# An antibody Fv against a nuclear transport factor 2 family protein

The binder covers a largely helical surface near the N-terminus of its target, along with neighboring loops and the edge of a strand near the C-terminus. The target is a nuclear transport factor 2 family protein from Alphaproteobacteria bacterium, possibly one domain of it. All structures and binding outcomes here are computed, and none comes from an experiment.

Target sequence: MVPFPCLKEVVVNSIENRLRLAELGPDPEFFAQVLADDAVLDSQQAKAQVVEAHRGDKGAKFTKVEMSDFQFVDHGTVVVVTCSGTYAGPQWSGTLKFMRVWLNKDGKWQIIAGSISK

Starting heavy and light chains: VH: QVQLVQSGAEVKETGESLNISCKVSGNDDTVYIISWVRQMPGNGLEWMGRILPFLSKTNYRPSFQGHVTISADKSTSTAYLQWRSLKASDTAMYYCARDSVDFNKETYHLISFAIWGQGTMVTVSS VL: EIVMTQSPLTLPVTPGAPASISCRSSQSLLDSDGYSQLDWYLQKPGQSPQLLIYLASNRASGVPDRFSGSGSGTDFTLKISRVEAEDVGVYYCMQRLEDTDFGQGTRLEIK

The two are predicted to dock like this:
Amino acid sequence: MVPFPCLKEVVVNSIENRLRLAELGPDPEFFAQVLADDAVLDSQQAKAQVVEAHRGDKGAKFTKVEMSDFQFVDHGTVVVVTCSGTYAGPQWSGTLKFMRVWLNKDGKWQIIAGSISK
Amino acid sequence: QVQLVQSGAEVKETGESLNISCKVSGNDDTVYIISWVRQMPGNGLEWMGRILPFLSKTNYRPSFQGHVTISADKSTSTAYLQWRSLKASDTAMYYCARDSVDFNKETYHLISFAIWGQGTMVTVSS
Amino acid sequence: EIVMTQSPLTLPVTPGAPASISCRSSQSLLDSDGYSQLDWYLQKPGQSPQLLIYLASNRASGVPDRFSGSGSGTDFTLKISRVEAEDVGVYYCMQRLEDTDFGQGTRLEIK
């Protein structure tokens, strides 16, 4: 792409990196902040399950979280992000592929949909 | 407590090459955008260009396109500003500056040039 | 390229007096969300620039409340309610709607 990414793509990329740090921490409060209450994540009870998965002693499991292969598709108030995440930890190591749909509503960015694959 | 630490002052002659650096110190893996800003003696601030290392993208003000090269090394968290052939008019103070995102508000606004390096003075004699 | 025009270029002020600096852009700085992509910086003598105001009216962390920004679209103002000695320096407006452009600077001096 010849043009430089717009400010939306830069902001969304920074929020995505903050999510990566929230996985390392872990930081369940950031997940609670950034997930829409009605977010659709692989047909599961999305928000509460994700926040709880990053709570307590479970959250300090990863020693490395790296994200790569970012692609951003800007649809105005919506930005679709895909990327790969490489994880290392004592309980699990591997690579996952992510898709996240970000909605800007009244200046607020939240994830409204997402999927995880191998 | 992120800081931008720039390389030291340079005294050069016309036609010489130069590479100056801007290291992101105290960073804990935050994605960043580094801009370079020129300030000629007695003059104002002039944006030269920026790099997004994590997206492998670089953007130049047209007047600097082809005269300077902006690059970065992710493994060392360092951005670079390079000249192949210096001109006397390149005598200036050079700053690097980093954007931030305001995570204290749900709006997540980009805050341009929230953190600045200390500057690198470049003197080019003819 | 967006031309950013500041006035005055030099502003002598008596200590304790208010100060006002104007910045005008050659085109609207409103983004699609209605925010004006206009920031203010101060460069104190011998120092790197520092952020004062972002998005026209938001004070950066650590900036005293005597500094305020206002305006929208093409016309913006930075005000200092009571100038102090440490406020001496050059004030720049800057647009970030697309590429980045600075104003020429306003040098604030104590008279």

Residues are numbered sequentially along each chain, not by an antibody convention. Each variant is built on and compared with the current lead, which at first is the starting design.

## 1. Heavy F103L

Heavy F103L is predicted to be harmless but brings no gain, so the current lead stays. The original CDR-H3 phenylalanine rests against target S14, I15, R18 and F30. Leucine keeps a sizable hydrophobic group here, but its placement is too uncertain to say which contacts survive.

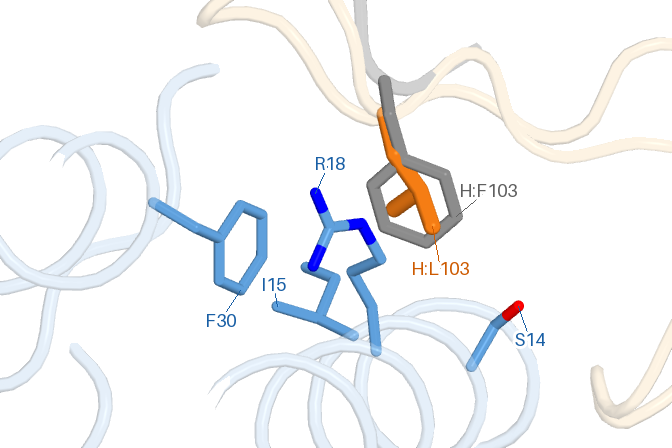
Heavy F103L is shown with the old side chain in gray, the new one in orange, and target S14, I15, R18 and F30 in blue. Each close-up shows one of several predicted models, with close polar atoms joined by dashes; the text goes by what most predictions agree on, which may be fewer bonds.

## 2. Heavy F103Y

With heavy F103Y, predicted binding is essentially unchanged, and phenylalanine is retained. Tyrosine still meets target I15, R18 and F30, and adds hydrogen bonds to S14 and, through its own backbone, to Q33. Heavy E106 also reaches target Q33, but heavy V31 loses target N17 and heavy Y108 loses target F30. The gains and losses may cancel.

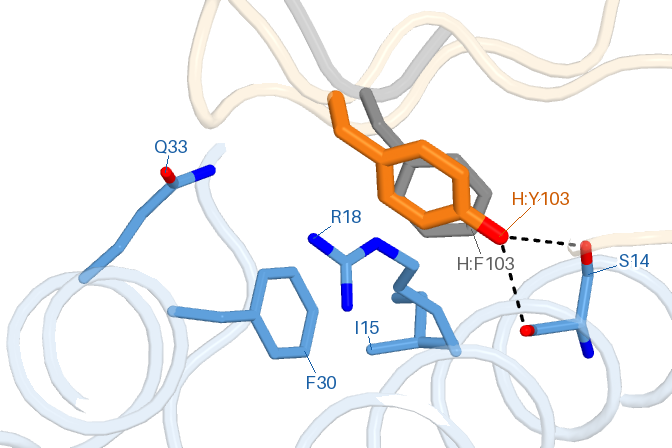
Heavy F103Y is shown with target S14, I15, R18, F30 and Q33.

## 3. Heavy L52Y

Heavy L52Y is expected to enhance affinity and becomes the current lead. In CDR-H2, leucine only grazes target P5 and V10. Tyrosine lies against V10 and N13 and hydrogen-bonds to N13, while nearby heavy F54 gains contact with target N13 and F70. A longer side chain with a polar tip appears to suit this mixture of nonpolar surface and amide.

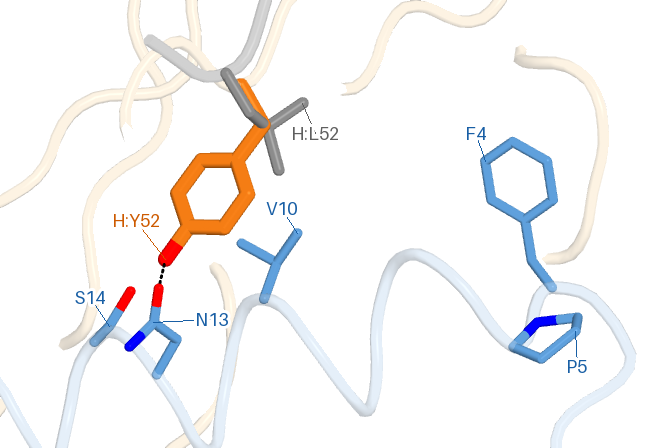
Heavy L52Y is shown with target F4, P5, V10, N13 and S14.

## 4. Light Q37Y

Predicted binding is stronger with light Q37Y, which is carried forward. Neither residue at this CDR-L1 position makes steady contact with the target. Heavy V101 newly touches target V11, so the tyrosine may help position CDR-H3, though the contacts do not establish a cause.

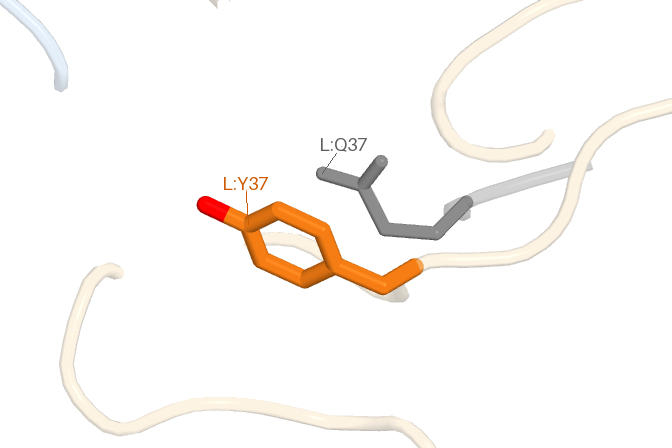
Light Q37Y is shown with no target residue close enough to be drawn.

## 5. Heavy L55Q

Heavy L55Q is computed to be unfavorable and is dropped. The CDR-H2 leucine sits against target F70, whereas glutamine merely brushes P5, E9, N13 and F72. Heavy V31 loses target N17, and heavy V101 loses target V11 and S14. This looser fit along the helix may outweigh new backbone hydrogen bonds from heavy F103 to target Q33 and from heavy E106 to target W109.

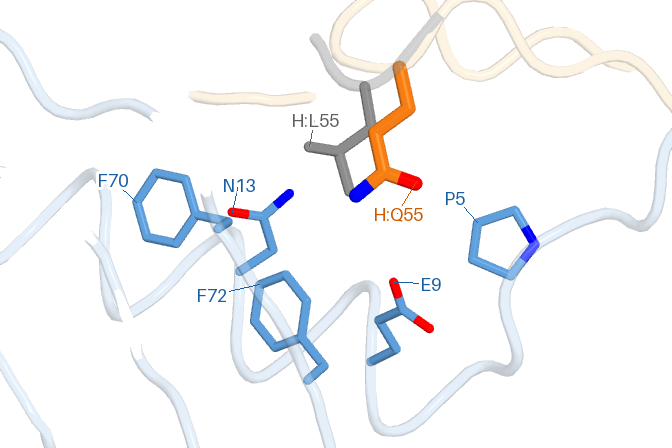
Heavy L55Q is shown with target P5, E9, N13, F70 and F72.

## 6. Heavy L55E/T107V

The pair heavy L55E/T107V is superior by the score, and both mutations enter the current lead. The contacts do not explain why. Glutamate gives up leucine's contact with target F70 and sits near the like-charged E9, while valine in CDR-H3 touches target G107 just as threonine does. Heavy Y52 also packs less against target N13, and heavy E106 loses its salt bridge to target K108. Neither mutation can be credited on its own.

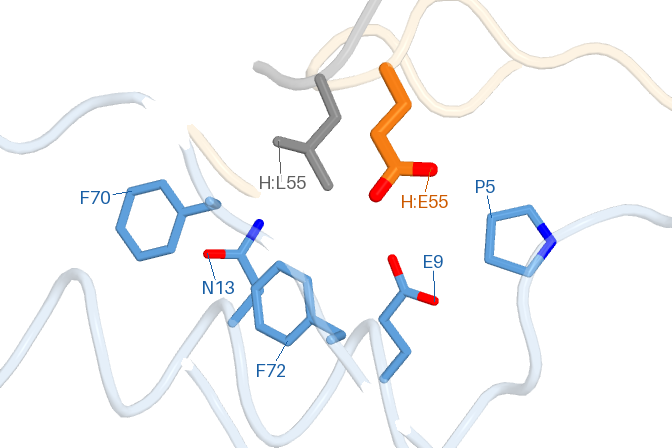
Heavy L55E is shown with target P5, E9, N13, F70 and F72.

## 7. Heavy K57N

Heavy K57N is predicted to be helpful and joins the current lead. Lysine at this CDR-H2 position contacts target P5. Asparagine keeps that contact, adds F4 and hydrogen-bonds to the backbone of P3. A short amide plausibly fits this proline-rich loop better than a long, flexible charged chain does.

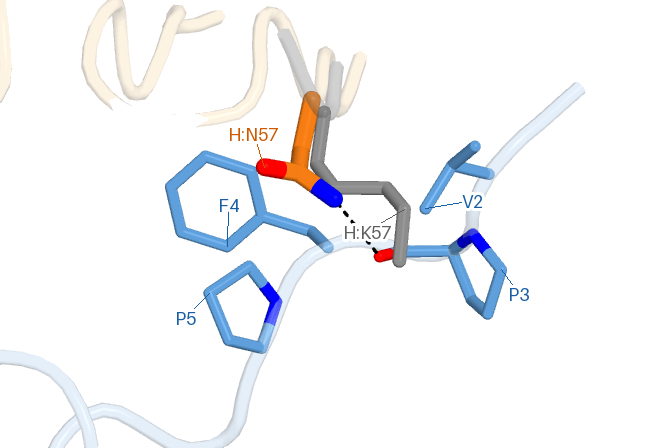
Heavy K57N is shown with target V2, P3, F4 and P5.

## 8. Heavy Y52L/N57K

The double reversion heavy Y52L/N57K makes predicted binding much weaker and is rejected. Leucine still reaches target F4 and P5 but lacks tyrosine's contact with V10 and its hydrogen bond to N13. Lysine trades asparagine's hold on target P3, F4 and P5 for V2. Heavy F54 loses target N13 and F70, although heavy E55 gains a hydrogen bond to N13. The result agrees with the earlier single mutations, without showing which reversion costs more.

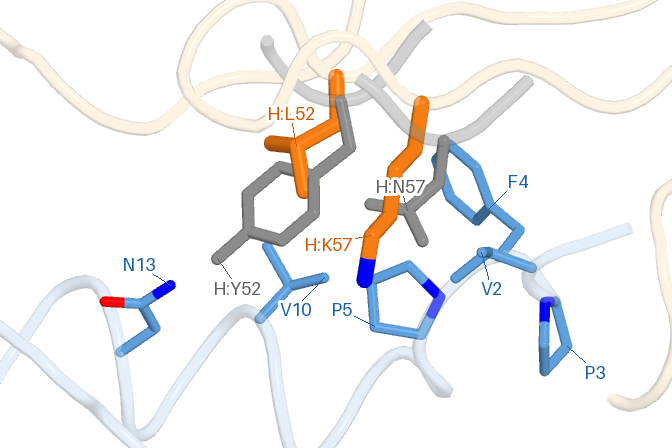
Heavy Y52L/N57K is shown with target V2, P3, F4, P5, V10 and N13.

## 9. Light Y35R

Light Y35R is inferior by the score, so tyrosine stays. This CDR-L1 residue has no steady target contact, and arginine only skims target D106 and G107, forming no salt bridge. Meanwhile heavy D29 loses its backbone hydrogen bond to target N17 and its contact with L21. Any link to that distant loss is presumably indirect.

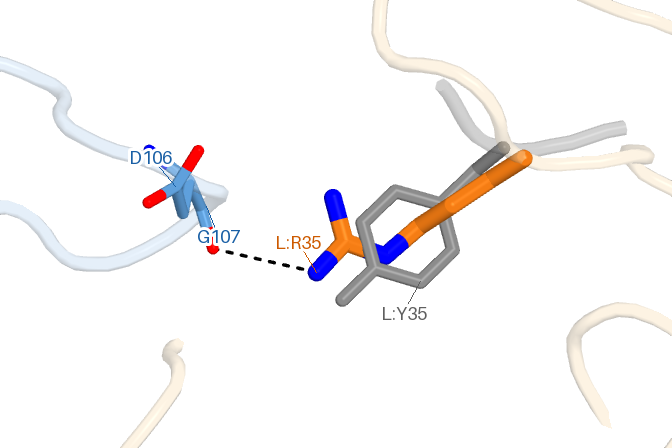
Light Y35R is shown with target D106 and G107.

## 10. Heavy V31N

Heavy V31N is expected to reduce affinity sharply and is discarded. The CDR-H1 valine nestles against target N13, S14 and N17, but asparagine makes no lasting contact. Heavy D29 loses target N17 and L21, and heavy V101 loses target V11. New contacts from heavy F54 to target F72 and heavy L110 to target V10 do not compensate. Although the patch is polar, it seems to favor a compact nonpolar shape.

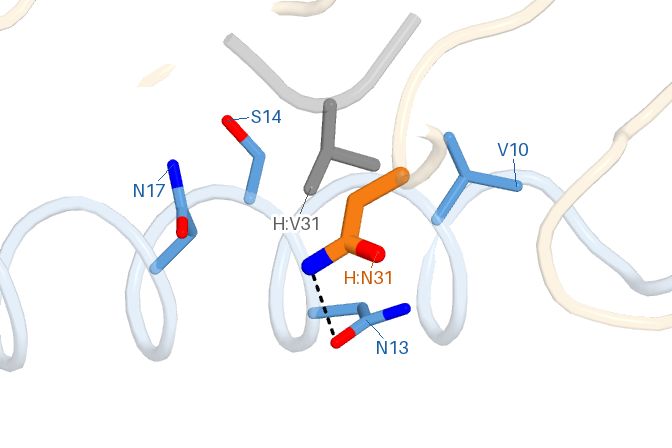
Heavy V31N is shown with target V10, N13, S14 and N17.

## 11. Heavy N57K/F103V

Heavy N57K/F103V is computed to be strongly unfavorable, leaving the current lead in place. Lysine loses the hydrogen bond to target P3 and only grazes F4, P5 and C6. Valine keeps target S14, I15 and R18 but falls short of F30. Heavy Y108 gains interactions with target G107 and W109, while heavy V31 loses target N17. Since lysine is already disfavored at heavy 57, the cost of valine itself is unclear.

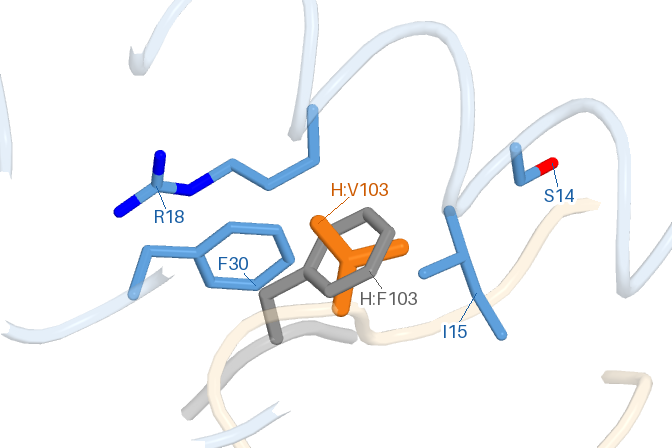
Heavy F103V is shown with target S14, I15, R18 and F30.

## 12. Heavy V31K/L110Y

Predicted binding is far weaker for heavy V31K/L110Y, and neither mutation is kept. Lysine touches target N13 and N17 and hydrogen-bonds to N13, but loses valine's contact with S14. Tyrosine in CDR-H3 keeps target L7 and adds V11. Light D31 gains a salt bridge to target K8 and light Y37 reaches target L7, yet heavy F54 loses target N13 and F70 and heavy V101 loses target S14. The larger side chains may unseat neighboring residues, but their effects cannot be separated.

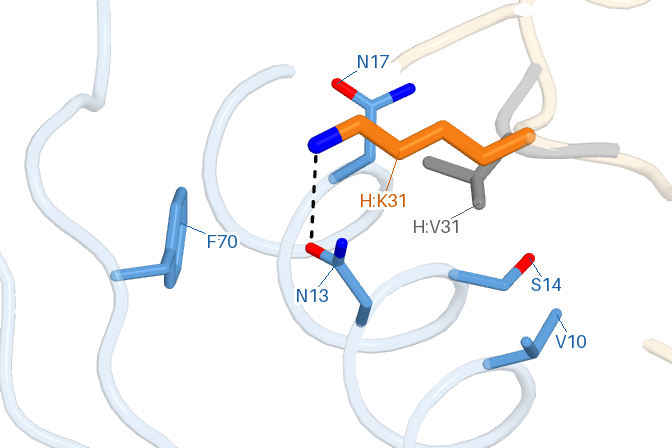
Heavy V31K is shown with target V10, N13, S14, N17 and F70.

## 13. Heavy Y52W

Heavy Y52W is predicted to be very harmful and is set aside. Tryptophan keeps tyrosine's contacts with target F4, P5 and V10 and also touches E9 and N13, but the hydrogen bond to N13 disappears. Heavy D29 loses its hydrogen bond to target N17, heavy V31 loses target N13, and heavy V101 loses target V11. The bulkier ring may push the other loops off the helix.

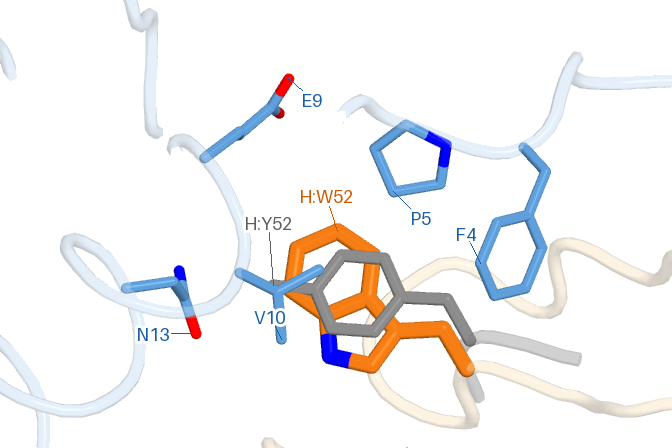
Heavy Y52W is shown with target F4, P5, E9, V10 and N13.

## 14. Heavy F103G

Heavy F103G is far inferior by the score, so the current lead stands. Glycine keeps none of phenylalanine's contacts with target S14, I15, R18 and F30. The binder shifts, and light D31 and D33 form salt bridges with target K8. Given that leucine and tyrosine are tolerated, the likely problem is the loss of a sizable anchoring side chain, perhaps compounded by a more flexible loop.

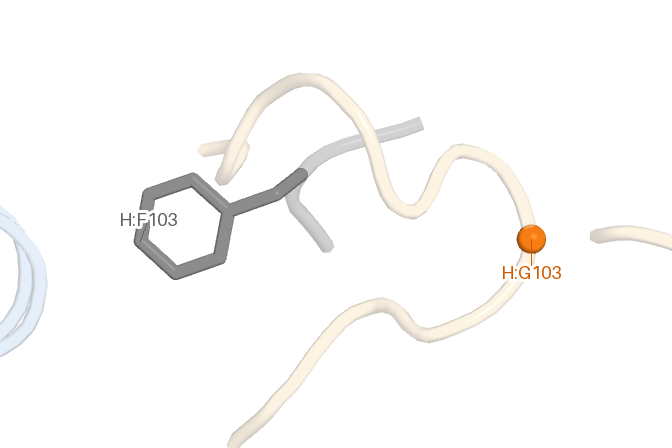
Heavy F103G is shown with the old binder laid onto the new pose and no target residue close enough to be drawn.

## 15. Heavy R50Q

Heavy R50Q is expected to reduce affinity and is not adopted. Both residues at this CDR-H2 position contact target F4, though arginine can offer a cation–π interaction that glutamine cannot. Heavy Y108, heavy L110 and light R96 gain target V34, V11 and L7, respectively, while heavy D29 loses target N17 and L21. That loss may matter more, but the cause is uncertain.

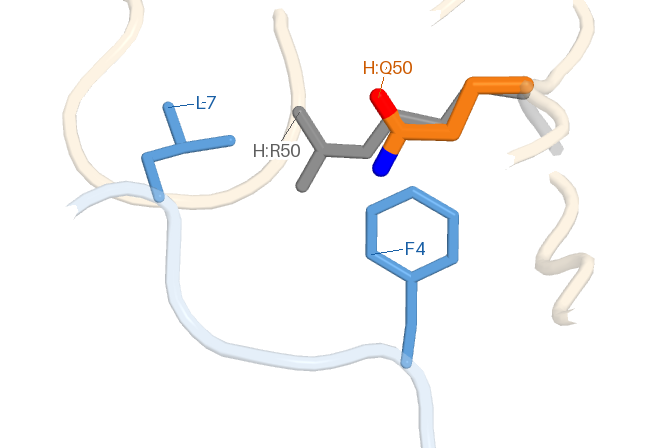
Heavy R50Q is shown with target F4 and L7.

## What the predictions favor

The best design is variant 7, carrying heavy L52Y/L55E/K57N/T107V and light Q37Y. Its predicted binding is much stronger than that of the starting design, and its interface is modelled with confidence.

Final sequences: VH: QVQLVQSGAEVKETGESLNISCKVSGNDDTVYIISWVRQMPGNGLEWMGRIYPFESNTNYRPSFQGHVTISADKSTSTAYLQWRSLKASDTAMYYCARDSVDFNKEVYHLISFAIWGQGTMVTVSS VL: EIVMTQSPLTLPVTPGAPASISCRSSQSLLDSDGYSYLDWYLQKPGQSPQLLIYLASNRASGVPDRFSGSGSGTDFTLKISRVEAEDVGVYYCMQRLEDTDFGQGTRLEIK

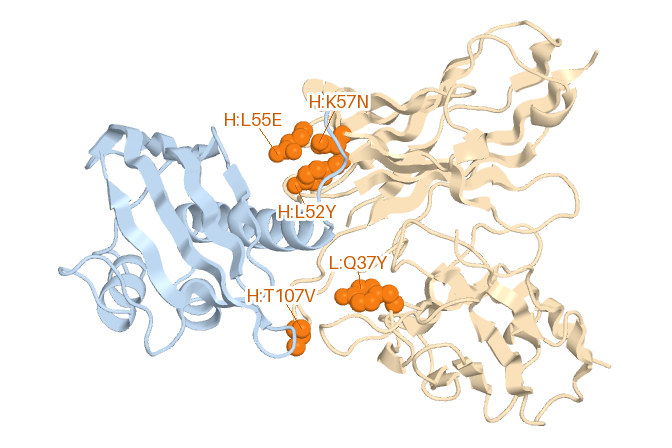
The whole final complex is shown with the target in pale blue, the binder in pale orange, and side chains that differ from the start as orange spheres.

The heavy chain carries the interface. At the target's P3–P5 loop, the predictions favor a short amide at heavy 57 and arginine over glutamine at heavy 50. Along the target helix from V10 to N17, they favor tyrosine at heavy 52 to hydrogen-bond with N13, and a compact valine at heavy 31. The patch formed by target S14, I15, R18 and F30 calls for a sizable hydrophobic or aromatic residue at heavy 103, where phenylalanine, leucine and tyrosine fare alike. Light Y37 is favored without steady contact, and heavy L55E/T107V is supported only as a pair.

The predictions argue against asparagine at heavy 31, tryptophan at heavy 52, glutamine at heavy 55, lysine at heavy 57, glycine at heavy 103 and arginine at light 35. They also caution against pursuing new contacts at the expense of those that heavy D29, V31, F54 and V101 make with the target helix, since these are repeatedly lost in variants with weaker predicted binding.